# Fitting a helical minibinder to a hydrophobic patch ringed with positive charge

This site asks a binder to cover an oily surface of methionines, prolines and aromatic rings while accommodating the lysines and arginine around its edge. Burying the middle is attractive, but any charged group taken out of water along the way needs a partner.

The target is a putative zinc ribbon domain protein from Candidatus Hepatoplasma crinochetorum, and the binder is a 75-residue helical miniprotein. Every structure and outcome described here comes from computation, and none has been measured at the bench.

Target sequence: MSNQKICQSCGMPLKRDKNGPAKEKDGSPSEKYCSYCYKNGEFTSPNFTVKDMQDKNAEEMKKKHFPKFMINMYNKKLPELERWSETASEPQQ

Starting binder: DDEEEDEEEIEFMIEFAYSIVEELEERYKGNEDAQKLIEALKKKLEEIEKSTGDPDALEKLEAIFEILEAMLEQQ

In silico complex, binder last:
Amino acid sequence: MSNQKICQSCGMPLKRDKNGPAKEKDGSPSEKYCSYCYKNGEFTSPNFTVKDMQDKNAEEMKKKHFPKFMINMYNKKLPELERWSETASEPQQ
Amino acid sequence: DDEEEDEEEIEFMIEFAYSIVEELEERYKGNEDAQKLIEALKKKLEEIEKSTGDPDALEKLEAIFEILEAMLEQQ
């Protein structure tokens, strides 16, 4: 699985994260999450469901003029990302 | 600028398509017909990637994503 190059929360490619890398609690760089989703070891939107993230992504992608087929496919795969996957995601402590 | 953003968006779509292709290669390991289709999709993605400023890039990507979606929906 080569998903380590994309944010495991919102799906954004990490190389596109101009403010990155996101920081873990100890200050080390995150290899999983972008700086817009993850800060100081915590999600900036900790109460989001995957549906909330899908809605946000759809709004943002429409503003950037992504075609509908891309928005649909992108958000259809979002639940497979580590943050939203039941088997891959562990709660903090 | 919008023009640079459009090129970056095409690149993003290509990267996303490759990630799906990689998933399908594993899912259909041992399936000769599926692997041939996957190889053809890779060639099409390479052509789009090499074709800077191709006005048909989005149309070509849409066709590719339709095939990818169909393959993902098979069990």

Initially, binder helices 1 and 3 face the target. The binder's Phe12, Met13, Phe16 and Phe65 cover the patch around target Phe66, Met70 and Met73, while its glutamates pair with target Lys15, Lys76 and Lys77. Each mutant is built on the current lead and compared with it, beginning with this design. Substitutions always refer to the binder.

## 1. Glu8Gln

Glu8Gln leaves predicted binding about the same, and the starting design remains the lead. Glutamine keeps the helix 1 glutamate's backbone hydrogen bond to target Arg16, an interaction that needs no charge. Elsewhere, binder Glu69 loses its salt bridge to target Lys76 at no evident cost.

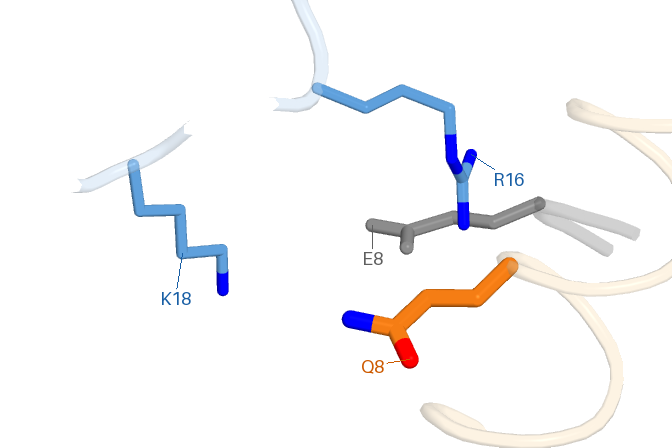
Glu8Gln beside target Arg16 and Lys18, with the old side chain gray, the new one orange and target residues blue, as in all close-ups. These views use one predicted model apiece and draw its polar contacts as dashes; the text follows the consensus of the predictions, so the two can differ.

## 2. Glu23Arg/Glu62Asp

Predicted binding is weaker with Glu23Arg/Glu62Asp, and the pair is dropped. Arginine escapes the like charge of target Glu80 but forfeits the salt bridge to Lys77, only grazing Met73. On helix 3, the shorter aspartate leaves target Phe69. The whole binder also shifts, so the cost cannot be assigned to either substitution.

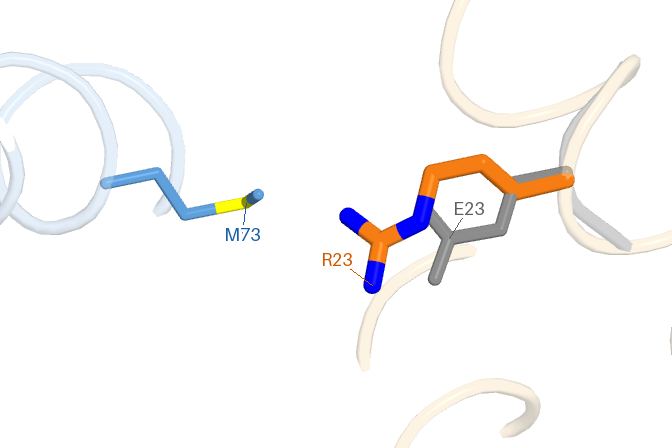
Glu23Arg near target Met73, with the old binder laid onto the new pose.

## 3. Glu15Asp

With Glu15Asp, predicted affinity rises, and this mutant becomes the current lead. The helix 1 glutamate paired only with target Lys15. Aspartate bridges both Lys15 and Arg16 and nestles against them and Pro13. One methylene fewer seems to seat the charge better, and nearby the binder's Phe12, Phe16 and Tyr18 newly reach target Met12, Ile6 and Gln4, respectively.

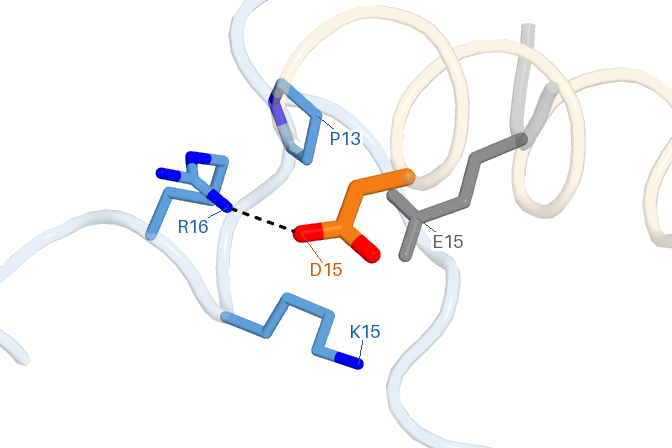
Glu15Asp with target Pro13, Lys15 and Arg16.

## 4. Glu9Arg/Phe16Trp

Glu9Arg/Phe16Trp is predicted to be advantageous, and both substitutions join the lead. Glu9 simply rested against target Phe66, whereas arginine also lies along His65 and hydrogen-bonds to the backbone of Lys64. Tryptophan keeps the phenylalanine's contacts with target Met70 and Tyr74, trading Ile6 for Met73 and Lys77. A long hydrogen-bond donor at the edge and a broader ring in the middle are both plausible gains, but this mutant cannot separate them.

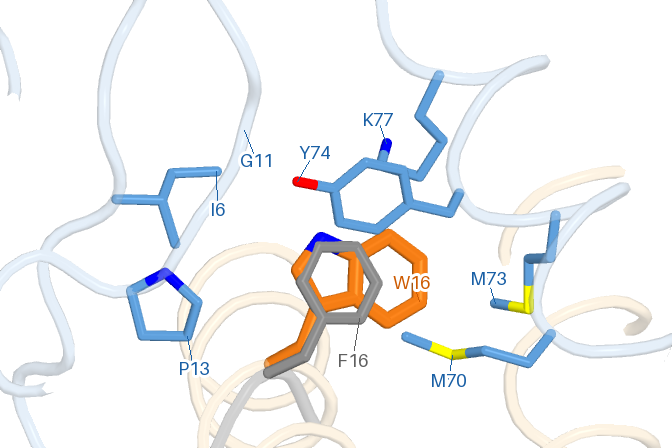
Phe16Trp among target Ile6, Gly11, Pro13, Met70, Met73, Tyr74 and Lys77.

## 5. Asp15Met/Leu58Ile/Glu73Arg

Predicted affinity falls sharply for Asp15Met/Leu58Ile/Glu73Arg, so the lead stands. Methionine occupies the aspartate's place but cannot form its salt bridges to target Lys15 and Arg16. On helix 3, isoleucine loses the leucine's contact with target Pro67, and arginine gives up the pairing with Lys76. Removing complementary charge from both helices probably contributes.

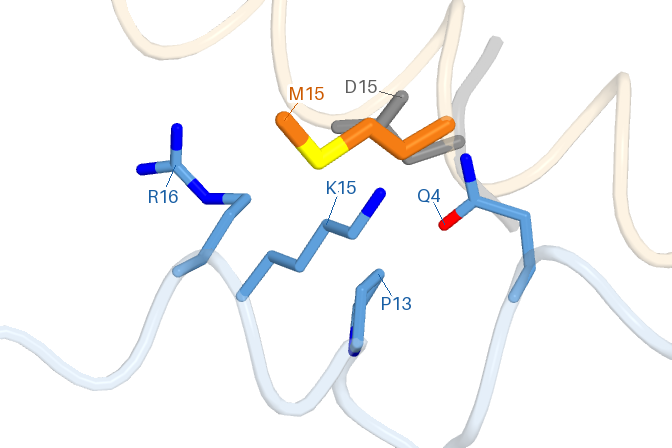
Asp15Met with target Gln4, Pro13, Lys15 and Arg16.

## 6. Asp15Trp/Phe65Tyr

The Asp15Trp/Phe65Tyr mutant has weaker predicted binding and is set aside. Tryptophan lies against target Pro13, Lys15 and Arg16, again without salt bridges. Tyr65 keeps the phenylalanine's contacts with target Phe69, Met70 and Met73, though it brings a hydroxyl to an oily surface. The missing carboxylate is the more visible loss, suggesting that bulk is a poor replacement for charge here.

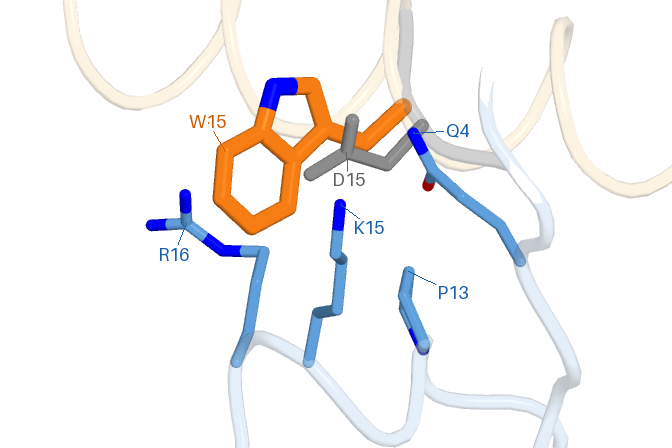
Asp15Trp with target Gln4, Pro13, Lys15 and Arg16.

## 7. Asp15Glu/Trp16Phe/Glu62Lys

Asp15Glu/Trp16Phe/Glu62Lys is predicted to be very damaging, and none of it is kept. Glutamate bridges target Lys15 but not Arg16, and phenylalanine falls short of Met73 and Lys77. Lys62 still touches target Phe69, while adding positive charge opposite a basic surface. The reversal at position 15 agrees with mutant 3, although the other substitutions may share the cost.

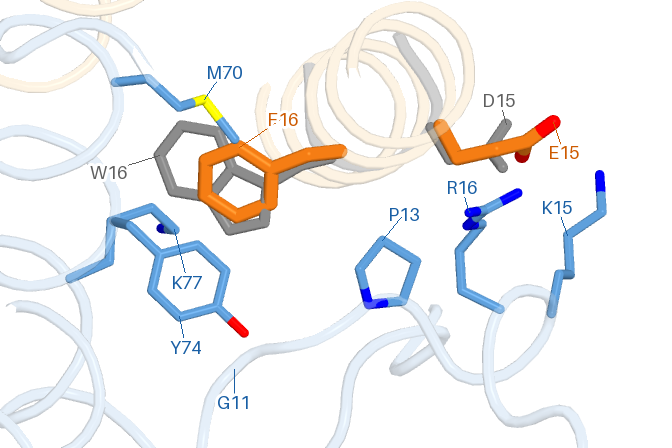
Trp16Phe and Asp15Glu with target Gly11, Pro13, Lys15, Arg16, Met70, Tyr74 and Lys77.

## 8. Glu8Asp/Leu72Ser

Glu8Asp/Leu72Ser lowers predicted affinity and is not retained. In the current lead, Glu8 forms a salt bridge with target Lys18; the shorter aspartate loses it and merely brushes Arg16. Serine removes the helix 3 leucine's contact with target Lys77. The central packing suffers too, as binder Phe12 leaves target Met70 and binder Met13 leaves Pro67.

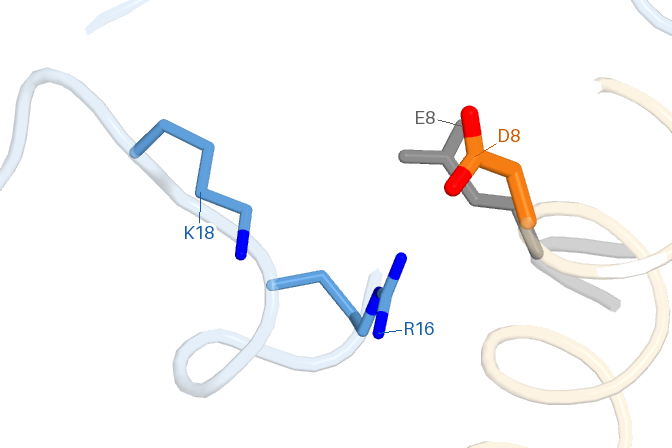
Glu8Asp near target Arg16 and Lys18.

## 9. Arg9Ser/Glu49Arg/Leu72Ala

Predicted binding is much weaker with Arg9Ser/Glu49Arg/Leu72Ala, leaving the lead unchanged. Serine preserves the hydrogen bond to the target's Lys64 backbone but cannot cover His65 and Phe66. Arg49, on helix 2, puts a positive charge near target Lys15, and Ala72 no longer reaches Lys77. Lost packing and added repulsion may both contribute.

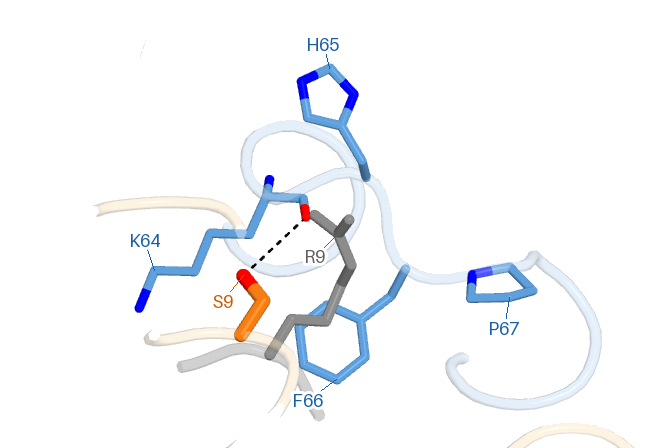
Arg9Ser with target Lys64, His65, Phe66 and Pro67.

## 10. Glu11Leu/Glu22Val/Ala40Ile

For Glu11Leu/Glu22Val/Ala40Ile, predicted binding is stronger, and all three enter the lead. Leucine replaces a salt bridge to target Arg16 with nonpolar contact. Valine gives up the glutamate's hydrogen bonds to the backbone of target Asn3 and Gln4, and position 40, on helix 2, stays off the interface. Binder Asp15 also loses touch with target Lys15.

The contacts do not explain this gain. Exposed polar interactions may be worth little against water, or isoleucine may firm up the binder's fold.

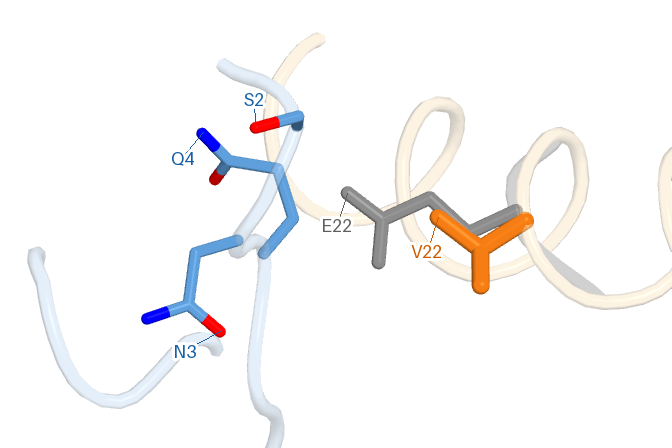
Glu22Val beside target Ser2, Asn3 and Gln4.

## 11. Leu24Ala/Leu58Val/Glu62Lys

Leu24Ala/Leu58Val/Glu62Lys is predicted to be damaging and goes no further. Valine actually makes firmer contact with target Pro67 and Phe69 than leucine did, Lys62 stays on Phe69, and binder Asp15 regains its bridge to target Lys15. The explanation may lie in the charge reversal or in weaker internal packing at position 24, which does not engage the target.

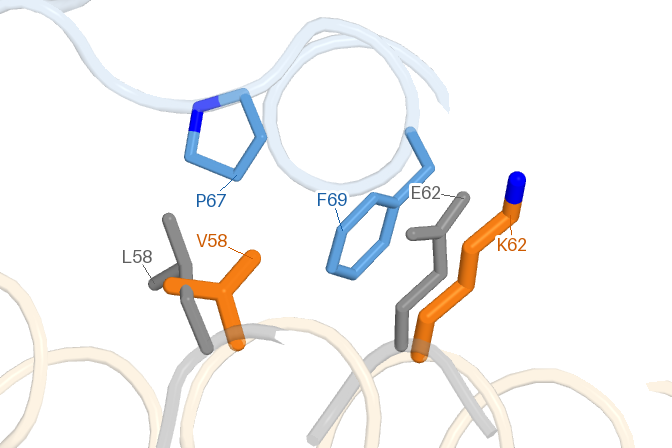
Leu58Val and Glu62Lys with target Pro67 and Phe69.

## 12. Arg9Leu/Leu11Thr/Glu69Ala

A large fall in predicted affinity follows Arg9Leu/Leu11Thr/Glu69Ala, and the lead holds. Leu9 still meets target Phe66, but loses His65 and has no side-chain donor for the Lys64 backbone. Threonine only skims target Arg16, while Ala69 keeps the glutamate's contact with Met73. The visible losses are therefore on helix 1.

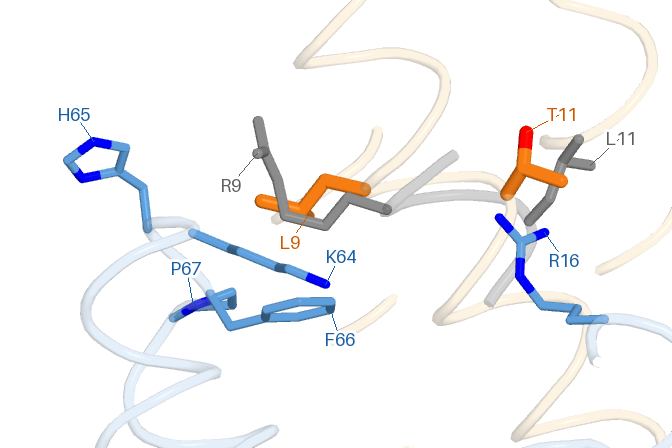
Arg9Leu and Leu11Thr with target Arg16, Lys64, His65, Phe66 and Pro67.

## 13. Arg9Ser/Phe12Ile/Tyr18Ser

Arg9Ser/Phe12Ile/Tyr18Ser makes predicted binding far weaker and is discarded. This time Ser9 touches only target Phe66. Isoleucine keeps target Pro13 and Phe66 and picks up Arg16, but loses Met12, Met70 and Tyr74, which the phenyl ring spanned. Ser18 abandons target Met1 and hardly reaches Gln4. Together, the smaller side chains presumably leave too much surface uncovered.

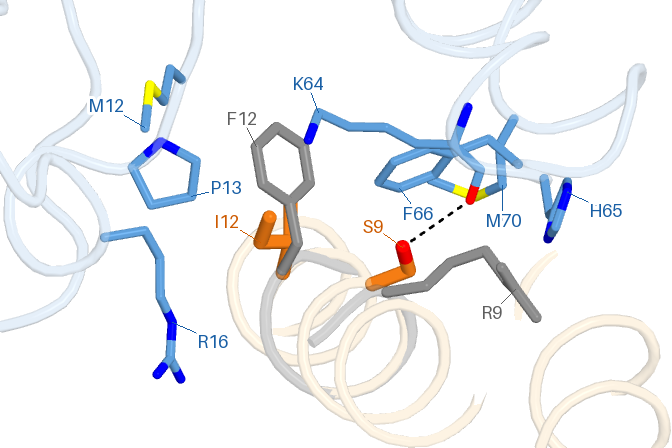
Phe12Ile and Arg9Ser with target Met12, Pro13, Arg16, Lys64, His65, Phe66 and Met70.

## 14. Trp16Phe/Glu62Lys/Glu69Phe

Predicted affinity drops with Trp16Phe/Glu62Lys/Glu69Phe, which is not carried forward. Phe16 exchanges target Met73 for Ile6, Lys62 stays against target Phe69, and the new ring at binder position 69 touches Lys76 as well as Met73. Meanwhile, binder Phe12 and Met13 lose target Met70 and Phe69, respectively. Extra contact at the edge apparently does not offset a looser center or the reversed charge.

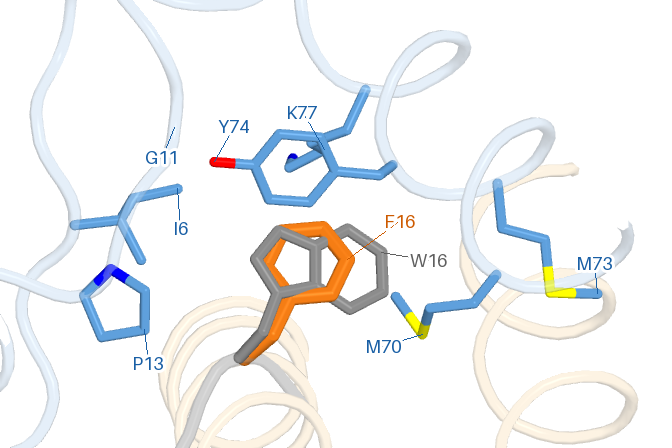
Trp16Phe among target Ile6, Gly11, Pro13, Met70, Met73, Tyr74 and Lys77.

## 15. Arg9Asp

Arg9Asp alone is predicted to be severely damaging, so arginine stays. Aspartate makes a salt bridge with target Lys64, but surrenders the backbone hydrogen bond and the contacts with His65 and Phe66. Binder Phe12 also comes off target Met70, and binder Met13 off Pro67 and Phe69. This single substitution suggests that arginine's reach and hydrogen bonding help seat helix 1, and matter more than matching the nearby charge.

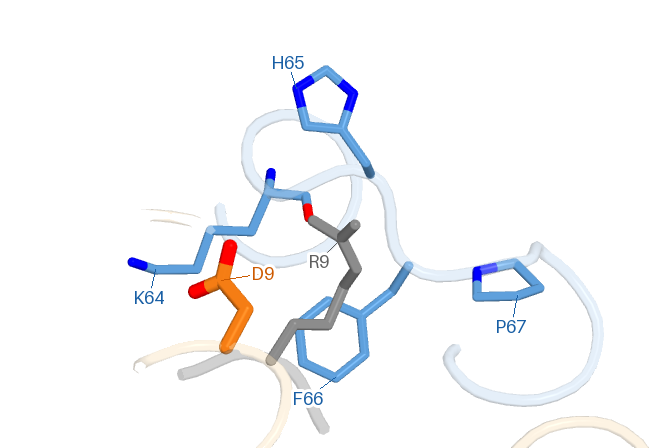
Arg9Asp with target Lys64, His65, Phe66 and Pro67.

## 16. Tyr18Val/Leu61Lys

With Tyr18Val/Leu61Lys, predicted binding is much weaker, and the lead is retained. The mutant cannot be placed reliably on the target, so its contacts are unknown. Tyr18 had rested against target Met1 and Gln4, while Leu61, on helix 3, lightly touched Phe69. Losing the ring could matter, as could putting a charge where leucine may support the fold.

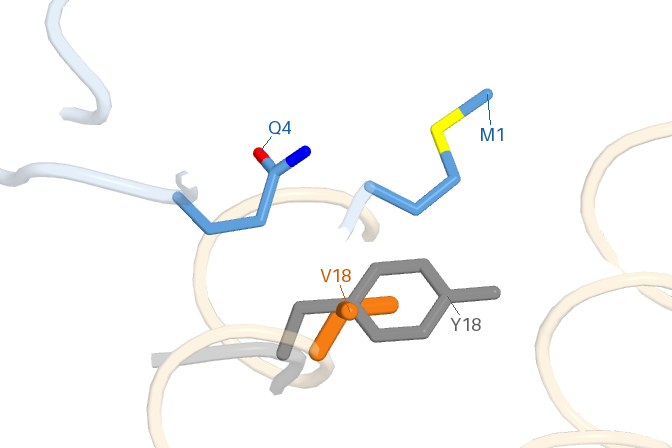
Tyr18Val near target Met1 and Gln4, with the mutant laid onto the earlier design's pose.

## 17. Glu32Pro

Glu32Pro is predicted to be tolerated but brings no clear gain, so it is not adopted. Neither residue engages the target. Proline often disrupts helices, but this position lies near the start of helix 2, where its lack of an amide hydrogen probably matters little.

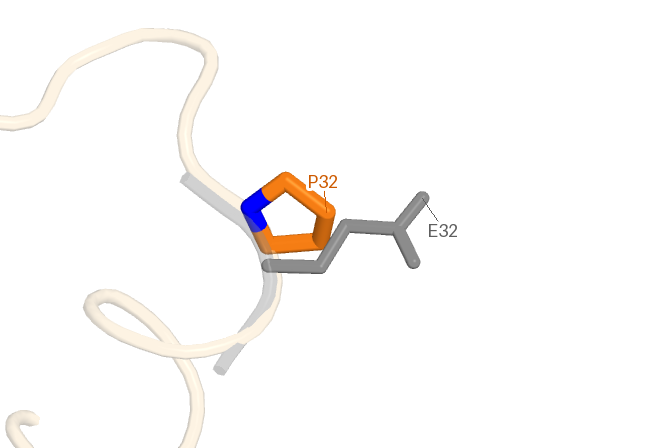
Glu32Pro, with no target residue close enough to be drawn.

## 18. Leu58Asp/Leu61Arg

Predicted affinity falls steeply with Leu58Asp/Leu61Arg, and both leucines stay. No dependable binding geometry emerges. In the lead, Leu58 just grazes target Pro67 and Phe69, and Leu61 grazes Phe69. Such light contacts hardly explain the loss; charges here may instead disturb the binder's core or sit poorly beside the hydrophobic patch.

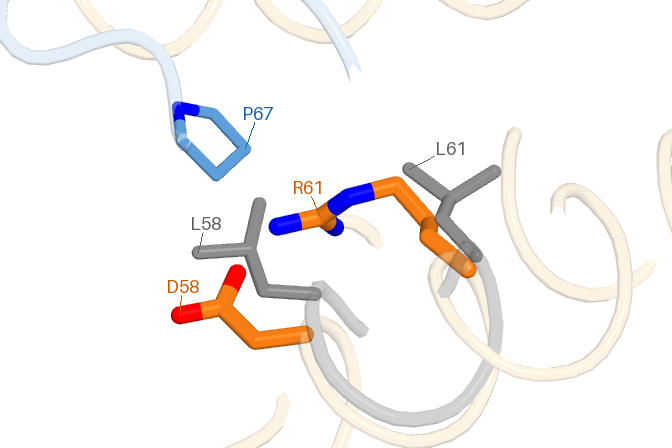
Leu58Asp and Leu61Arg near target Pro67, with the mutant laid onto the earlier design's pose.

## 19. Glu49Tyr/Leu61Arg

Glu49Tyr/Leu61Arg likewise gives far weaker predicted binding and is left behind. Its placement is again too uncertain to interpret. Glu49 had only a glancing contact with target Lys15, as Leu61 did with Phe69. A positive charge at position 61 is common to all three mutants that cannot be placed, making it the likeliest cause, though it is never tested alone.

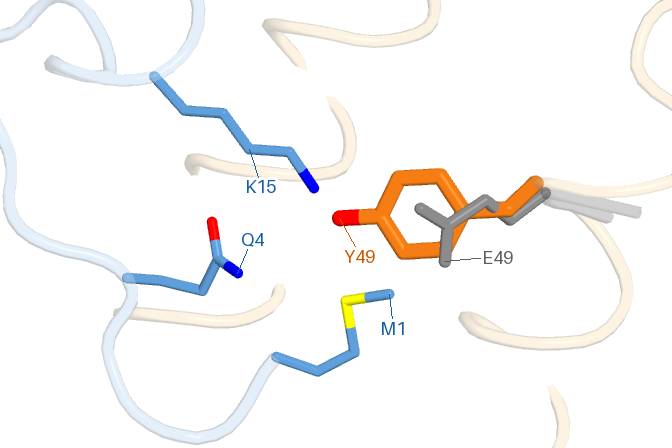
Glu49Tyr near target Met1, Gln4 and Lys15, with the mutant laid onto the earlier design's pose.

## The resulting design

The best design is mutant 10, which carries Glu9Arg/Glu11Leu/Glu15Asp/Phe16Trp/Glu22Val/Ala40Ile relative to the start. Its predicted binding is far stronger than the starting binder's, and its interface is modelled with confidence.

Final binder: DDEEEDEERILFMIDWAYSIVVELEERYKGNEDAQKLIEILKKKLEEIEKSTGDPDALEKLEAIFEILEAMLEQQ

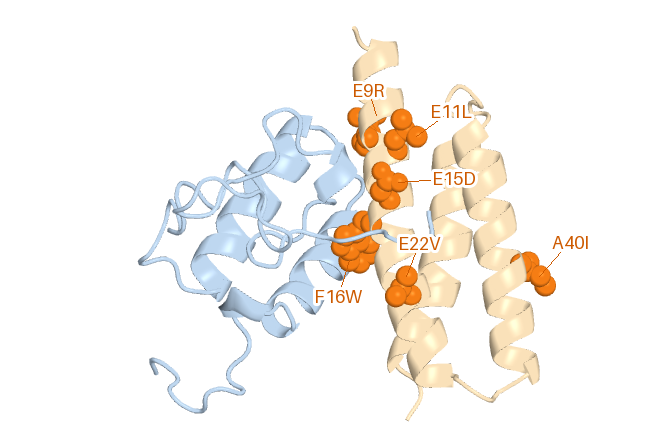
The whole final complex, with the target pale blue, the binder pale orange and the side chains that differ from the start as orange spheres.

## What this target wants

The predictions favor large hydrophobic side chains in the middle. The binder's Phe12, Met13, Trp16 and Phe65 all converge on target Met70 and between them cover Phe66, Phe69, Met73 and Tyr74. Binder Leu11 and Tyr18 extend the coverage to target Arg16 and the N-terminus.

At the rim, fit appears to matter as much as charge. The clearest preferences, each supported by a single substitution, are aspartate over glutamate at binder position 15, beside target Arg16, and arginine over aspartate at position 9, along target Lys64 to Phe66. Binder Glu8, Glu23 and Glu73 pair with target Lys18, Lys77 and Lys76, respectively, although their individual worth is uncertain.

The predictions argue against shrinking the aromatic residues at binder positions 12, 16 and 18, removing the acid at 15, placing lysine at 62, or introducing charge at 58 and especially 61. These warnings come from combined substitutions and are correspondingly less certain. They also caution against judging by salt bridges alone, since predicted affinity can fall when one is gained and rise when one is lost.